# Side-chain replacements in a minibinder for adenylyl-sulfate kinase

The target was bacterial adenylyl-sulfate kinase, an enzyme of sulfate assimilation. Its site consisted mostly of loops, with charged side chains, hydrophobic patches and accessible backbone.

Target sequence: MPDGFTLWFTGLSGAGKTTIAEIVGPELERRGHLVEYLDGDVVRTHLSKGLGFSKEDRDTNIERIGWVASRLTRHGAAVLVSAISPYEETRQKARELVEENGDFVEAFVATSVEECARRDVKGLYEKAFSGEIKEFTGVSDPYEEPSDPELRLDTEEQAPEESAQIVVGKLEELGLVRSEVPA

Starting minibinder, 70 residues: MTYEELAELAKEHADDNETFYMLLRNIAEKLAEETGRDFEEAYKAVLAIYHEYSDDEAADKLREYFGLDQ

The two are predicted to dock like this:
Amino acid sequence: MPDGFTLWFTGLSGAGKTTIAEIVGPELERRGHLVEYLDGDVVRTHLSKGLGFSKEDRDTNIERIGWVASRLTRHGAAVLVSAISPYEETRQKARELVEENGDFVEAFVATSVEECARRDVKGLYEKAFSGEIKEFTGVSDPYEEPSDPELRLDTEEQAPEESAQIVVGKLEELGLVRSEVPA
Amino acid sequence: MTYEELAELAKEHADDNETFYMLLRNIAEKLAEETGRDFEEAYKAVLAIYHEYSDDEAADKLREYFGLDQ
């Protein structure tokens, strides 16, 4: 069975993590990879039960995602995670679990808090800056930028399709993804 | 902000798990303040309601549970 990998998107709320993952995933499937998504409703339904949003609960949530990702990776899946995952130490724990079983690729979607706020038509960031919403990552709660990610995606200068191409290209470079039709 | 406004934001951000749960914590703070209940007790109730009912039903279920329909 070929070794699997986990592609872990980290970044602020509204940074573009899921948009990019939704382009990358189908492309990997087209190339014959078994893709598993660990984000959104799947995580809420199956992994987050019993957790709230305390620091301990947030850490536990990321560690649970990392554990599931490691098991899927062991069995040859291309696992796509989209999670804010604000703490370097917790991302490192997930990386270590996955790397016991395959490869871990950290993709930092580096959209700034200012740009996320500018994109935010619903006013979520405005309410976070005013203090009406508390414990908001990147405003009143910390986001620790990855110190050494495999990928940094500067979405302010790239369309989502271009960011996805950069991701797939990196996975090809690392030998993790089947190349597009042979030359 | 009212807890109803926070519930609308939570529904709108349900595809971002961490943002969703952050908003649920904010809902619990508002409900604890408004009802004089212990925060952790309110928070457990809010989590249970969102795990049992749809996002569309949740604001009404919160109102019923916390006795705010008066």

Nothing was measured in the lab: all structures were predicted, and each effect was judged from the model's assessment of the interface. Each candidate carried replacements in the binder, made on the best design so far and compared with it.

## The first turn and the end of helix 3

The first candidate combined H13→K, N17→Q and H51→I. H13 had rested on target L124 and H51 on target K49, while N17 touched target R44 and hydrogen-bonded to target S48. Predicted binding was much weaker. The binder could not be placed reliably, so contacts offered no explanation.

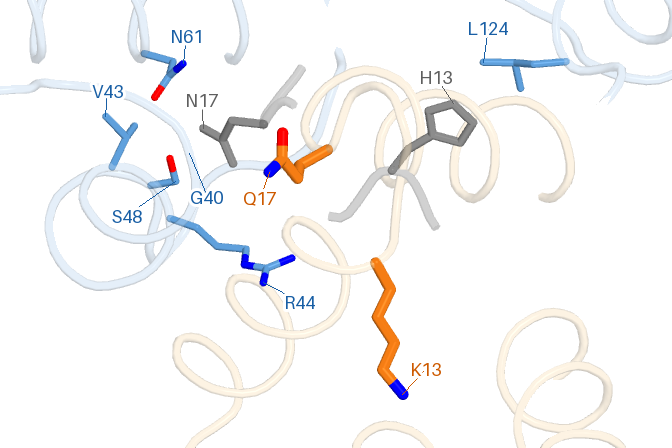
N17→Q and H13→K overlaid on the earlier pose near target R44, S48 and L124, with old side chains gray, new ones orange and target residues blue. Each close-up shows one of several predicted models, with close polar atoms joined by dashes; the description keeps to bonds found in a majority of the models.

D16→L removed a loop hydrogen bond to target S13, and the accompanying H51→Y enlarged the ring beside target K49. Predicted affinity decreased sharply, with no dependable pose. Losing a polar contact at the turn may have mattered, but neither replacement was tested alone.

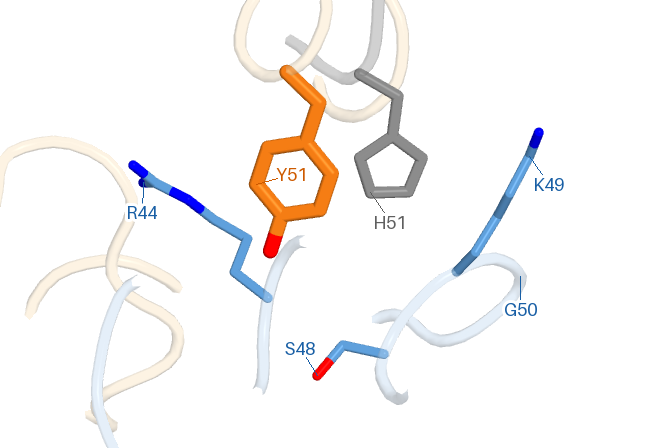
H51→Y overlaid on the earlier pose near target R44, S48 and K49.

## Helix 1 and the face of helix 2

L9→K lengthened a residue that only grazed the target, while D55→N neutralized the salt-bridge partner of target R44. Predicted binding was reduced. K9 hydrogen-bonded to the backbone of target K122 and lay against target L124, but N55 hardly reached R44. The lost charge pair plausibly outweighed the gains.

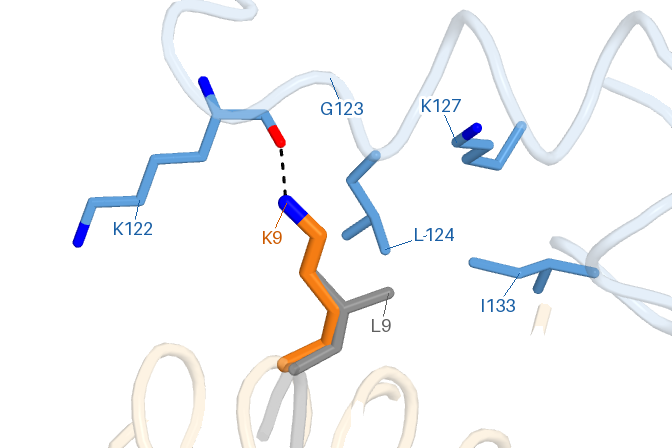
L9→K beside target K122, L124 and K127.

Next came H13→Y, R25→Y and Y43→D. H13 had touched target L124, R25 had lain on target F53 and paired with target E135, and Y43 had met target G52 and the F53 backbone. Predicted binding was stronger, and all three were carried forward. Y13 added contact with target K122 and a hydrogen bond to target D120. Y25 covered F53 and E135 without the salt bridge, and D43 had no stable contact. The new rings may have supplied useful packing, though their shares could not be separated.

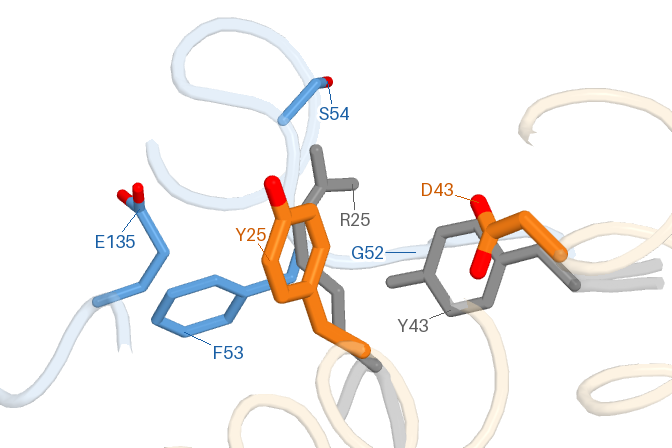
R25→Y and Y43→D near target G52, F53 and E135.

E12→R reversed a charge paired with target K122, T19→I removed a hydroxyl bonded to target S13, and L23→N altered a residue skimming target L124 and I133. The set was predicted to destabilize the complex greatly. No reliable pose emerged, leaving charge repulsion and the missing hydrogen bond as possible causes.

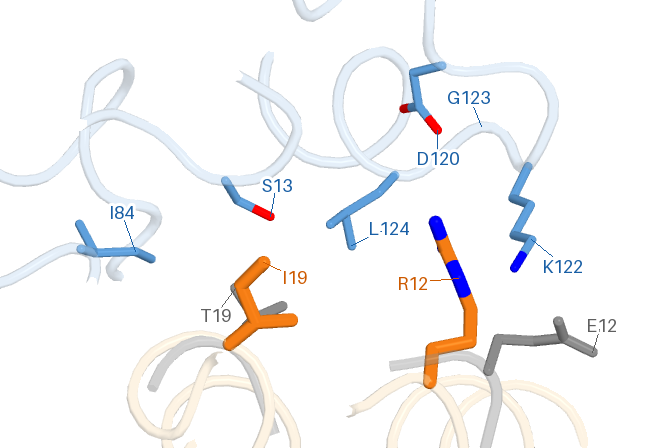
E12→R and T19→I overlaid on the earlier pose near target K122 and S13.

## Helix 3 and the loop around target F53

L47→A and H51→Y changed helix 3, where L47 had contacted target L51 and G52, and H51 target K49. Predicted affinity increased, making this the best design so far. A47 now met target F53. Y51 lay against target R44, S48, K49 and F53 and hydrogen-bonded to the backbones of target S48 and L51. Since tyrosine had fared badly alongside D16→L, its value probably depended on context, perhaps including room left by the small alanine.

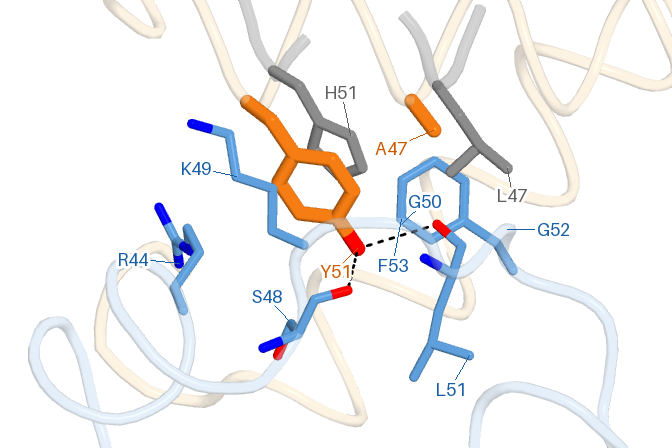
H51→Y and L47→A against target S48, K49, L51 and F53.

The following candidate carried M1→E, T19→L and Y51→L. M1 had touched target K127, E132 and I133, T19 had bonded to target S13, and Y51 to the target's loop backbone. Predicted binding fell steeply, and the binder's placement became uncertain. Leucine side chains cannot form either residue's hydrogen bonds, a likely contributor.

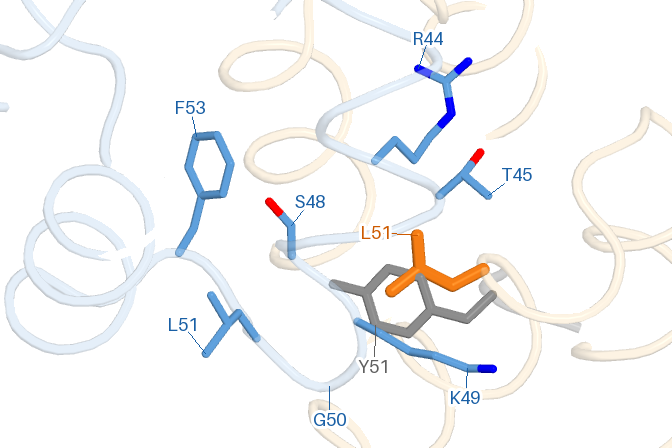
Y51→L near target S48, L51 and F53.

## The start of helix 2

D16→N came with E18→R. D16 by then only brushed target S13, whereas E18 sat among target I62, A83 and I84, bonding to the target backbone at I84 and S85. The result was far weaker predicted binding and no trustworthy pose. Arginine may have been too long, or wrongly charged, for a recess near target R58.

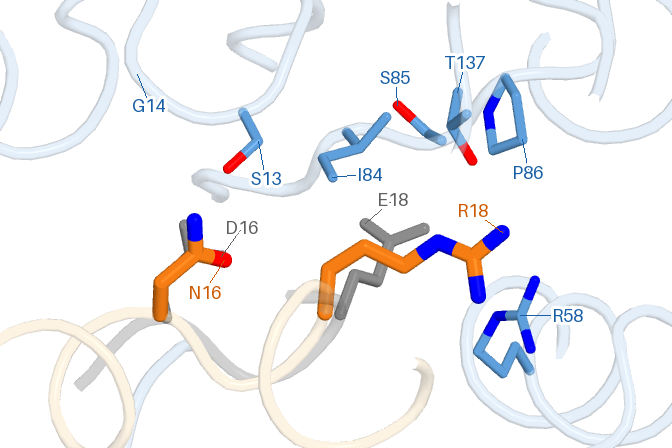
E18→R and D16→N overlaid on the earlier pose near target S13, R58, I84 and S85.

E18→L made that same backbone-bonding residue nonpolar, while L6→F enlarged one at the fringe of target I133. Predicted affinity decreased. F6 reached I133 and L18 contacted target R58, I62 and I84, but the backbone hydrogen bonds vanished. Hydrophobic contact apparently did not compensate.

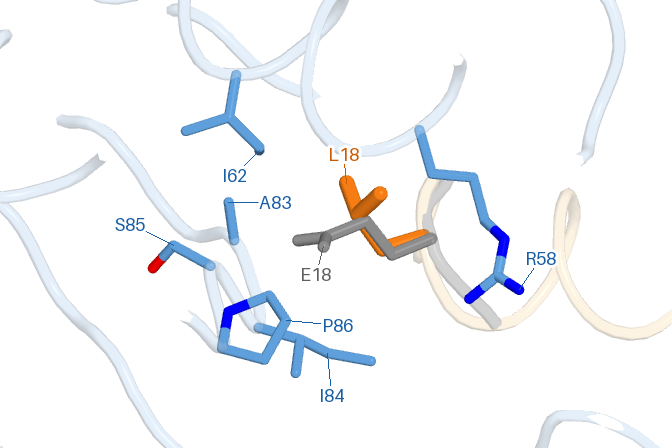
E18→L among target R58, I62 and I84.

Another candidate joined E12→D, E18→S and K44→E. E12 had paired with target K122, E18 had bonded to the target backbone, and binder K44 had no lasting target contact. Predicted binding improved, and the replacements were kept. D12 preserved the salt bridge, S18 hydrogen-bonded to the backbone of target I84, and E44 remained outside the interface. Serine may have satisfied the backbone without the cost of burying a charge, although its effect was not isolated.

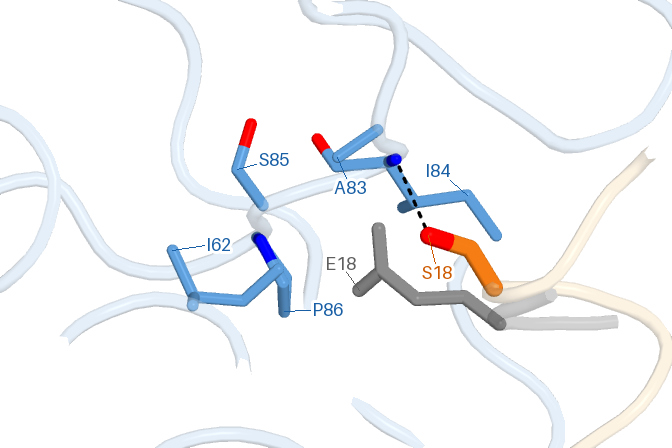
E18→S beside target A83, I84 and S85.

## The middle of helix 2 and neighboring helix 3

D12→E, M22→A and Y51→H were tried together. D12 had paired with target K122, M22 had nestled against target R58, F136 and T137, and Y51 had held the target loop around S48. Predicted binding was greatly reduced. E12 lost the salt bridge, A22 scarcely reached R58, and H51 touched target T45 and K49 without backbone bonds. Glutamate and histidine had served in earlier designs, which cast suspicion on the lost methionine packing, but all three could have contributed.

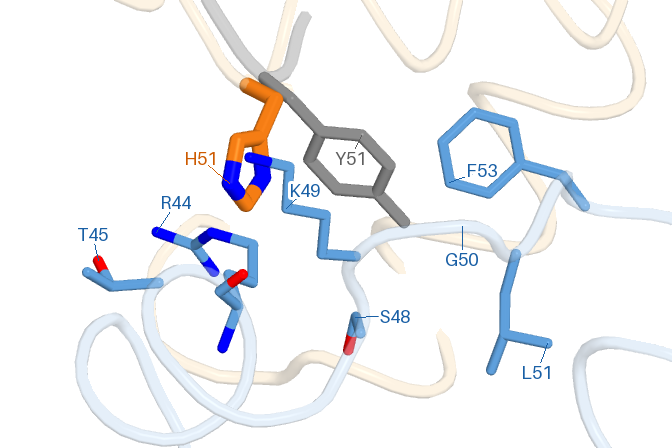
Y51→H near target T45, S48 and K49.

Y13→Q, L24→W and Y25→H followed. Y13 had leaned on target L124, L24 on target F53, and Y25 on target F53, S54 and E135. Predicted affinity dropped substantially. Q13 and W24 kept their partners, and H25 hydrogen-bonded to E135 and the F53 backbone. However, binder Y51 lost its contacts with target L51 and F53, suggesting that the bulky tryptophan might have disturbed the loop's fit.

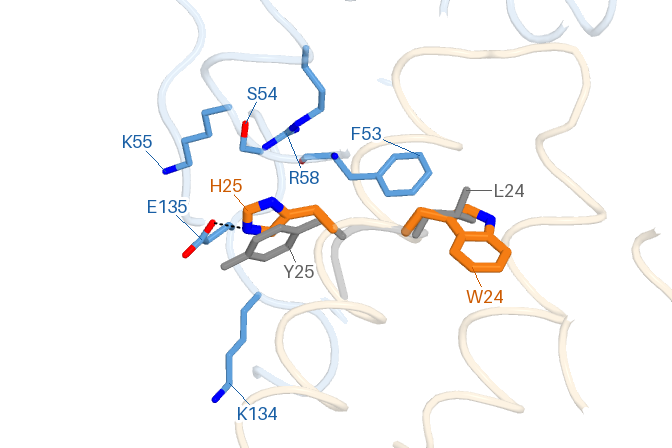
Y25→H and L24→W around target F53, S54 and E135.

In the next candidate, D12→E, F20→D and Y51→R altered the partners of target K122, R44 and the S48 loop, respectively. These were predicted to destabilize the complex severely. E12 again lacked the salt bridge, D20 made no persistent contact, and binder A14 and N17 lost their hydrogen bonds to R44. R51 retained the backbone bonds but left target F53. Those bonds alone seemed insufficient without the surrounding aromatic packing.

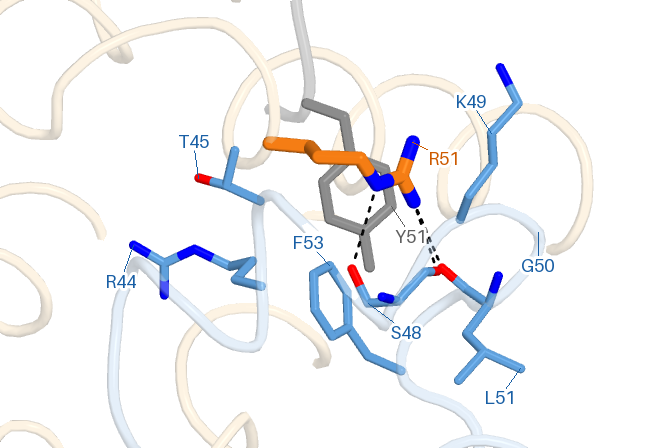
Y51→R beside target R44, S48, K49 and L51.

Y25→H was paired with D43→H. Y25 had spanned target F53, S54 and E135, while D43 had come to touch target G52 and bond to the F53 backbone, despite the like charge of nearby target D57. Predicted binding was much weaker. H25 bonded to E135 and the F53 backbone, and H43 lost steady contact. Relieving the repulsion apparently did not repay the loss of D43's bond and the larger ring.

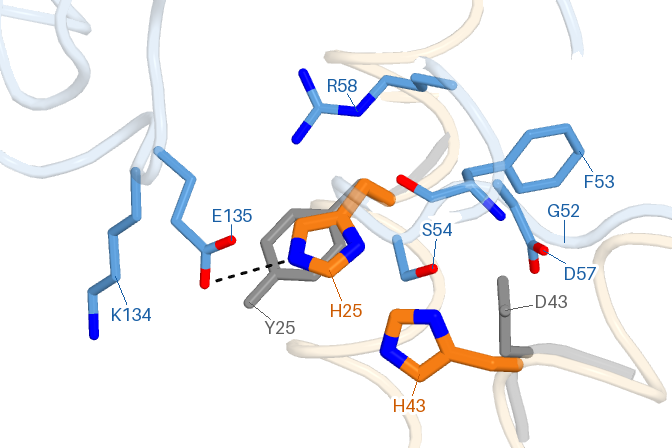
Y25→H and D43→H near target F53, D57 and E135.

N17→D, L24→V and Y25→V changed an amide bonded to target G40 and R44 and two side chains covering target F53. A large decrease in predicted affinity followed. D17 touched G40 but made neither hydrogen bond, and binder A14 lost its bond to R44. Both valines still met F53, though they probably covered less of it, and valine generally suits helices poorly.

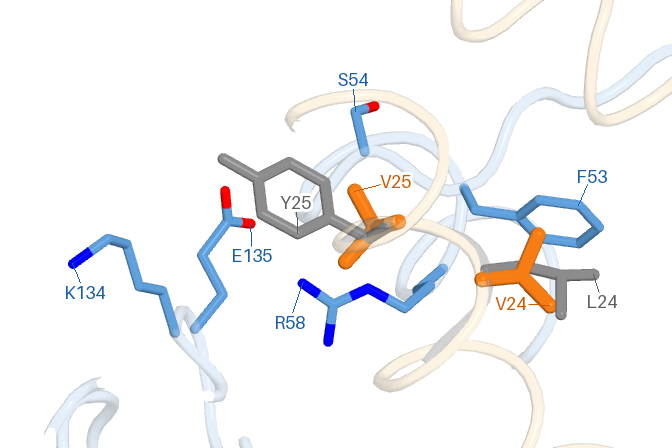
Y25→V and L24→V against target F53 and E135.

## The whole interface

The best design overall carried E12→D, H13→Y, E18→S, R25→Y, Y43→D, K44→E, L47→A and H51→Y. Its interface was confidently modelled, and its predicted binding was far stronger than at the start.

Final sequence: MTYEELAELAKDYADDNSTFYMLLYNIAEKLAEETGRDFEEADEAVAAIYYEYSDDEAADKLREYFGLDQ

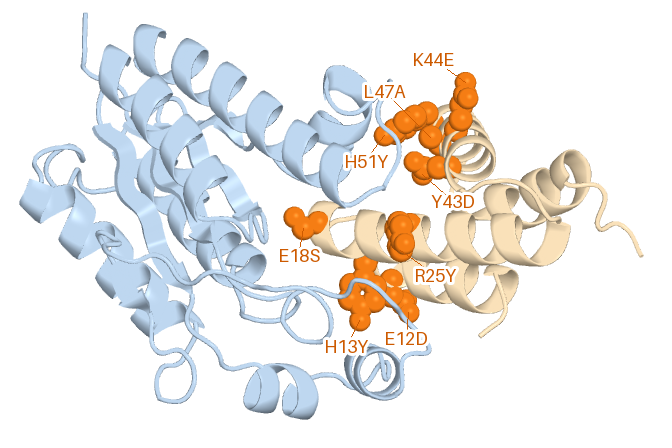
The final complex, with the target pale blue, the binder pale orange and replaced side chains as orange spheres.

Because replacements came in groups, preferences at single positions remained inferences. The predictions favored surrounding target F53 with binder Y21, L24, Y25, a small A47 and Y51, whose side chain offered both packing and hydrogen bonds to the target backbone. Along helix 2, they favored neutral hydrogen-bonding residues at N17, S18 and T19, followed by substantial hydrophobic ones at F20 and M22. At the edges, they favored D12 against target K122, Y13 on target L124 and D43 by the target F53 backbone. They disfavored candidates with aliphatic residues at binder positions 18 or 19, arginine at 12 or 18, tryptophan at 24, or smaller side chains at 20, 22 or 25.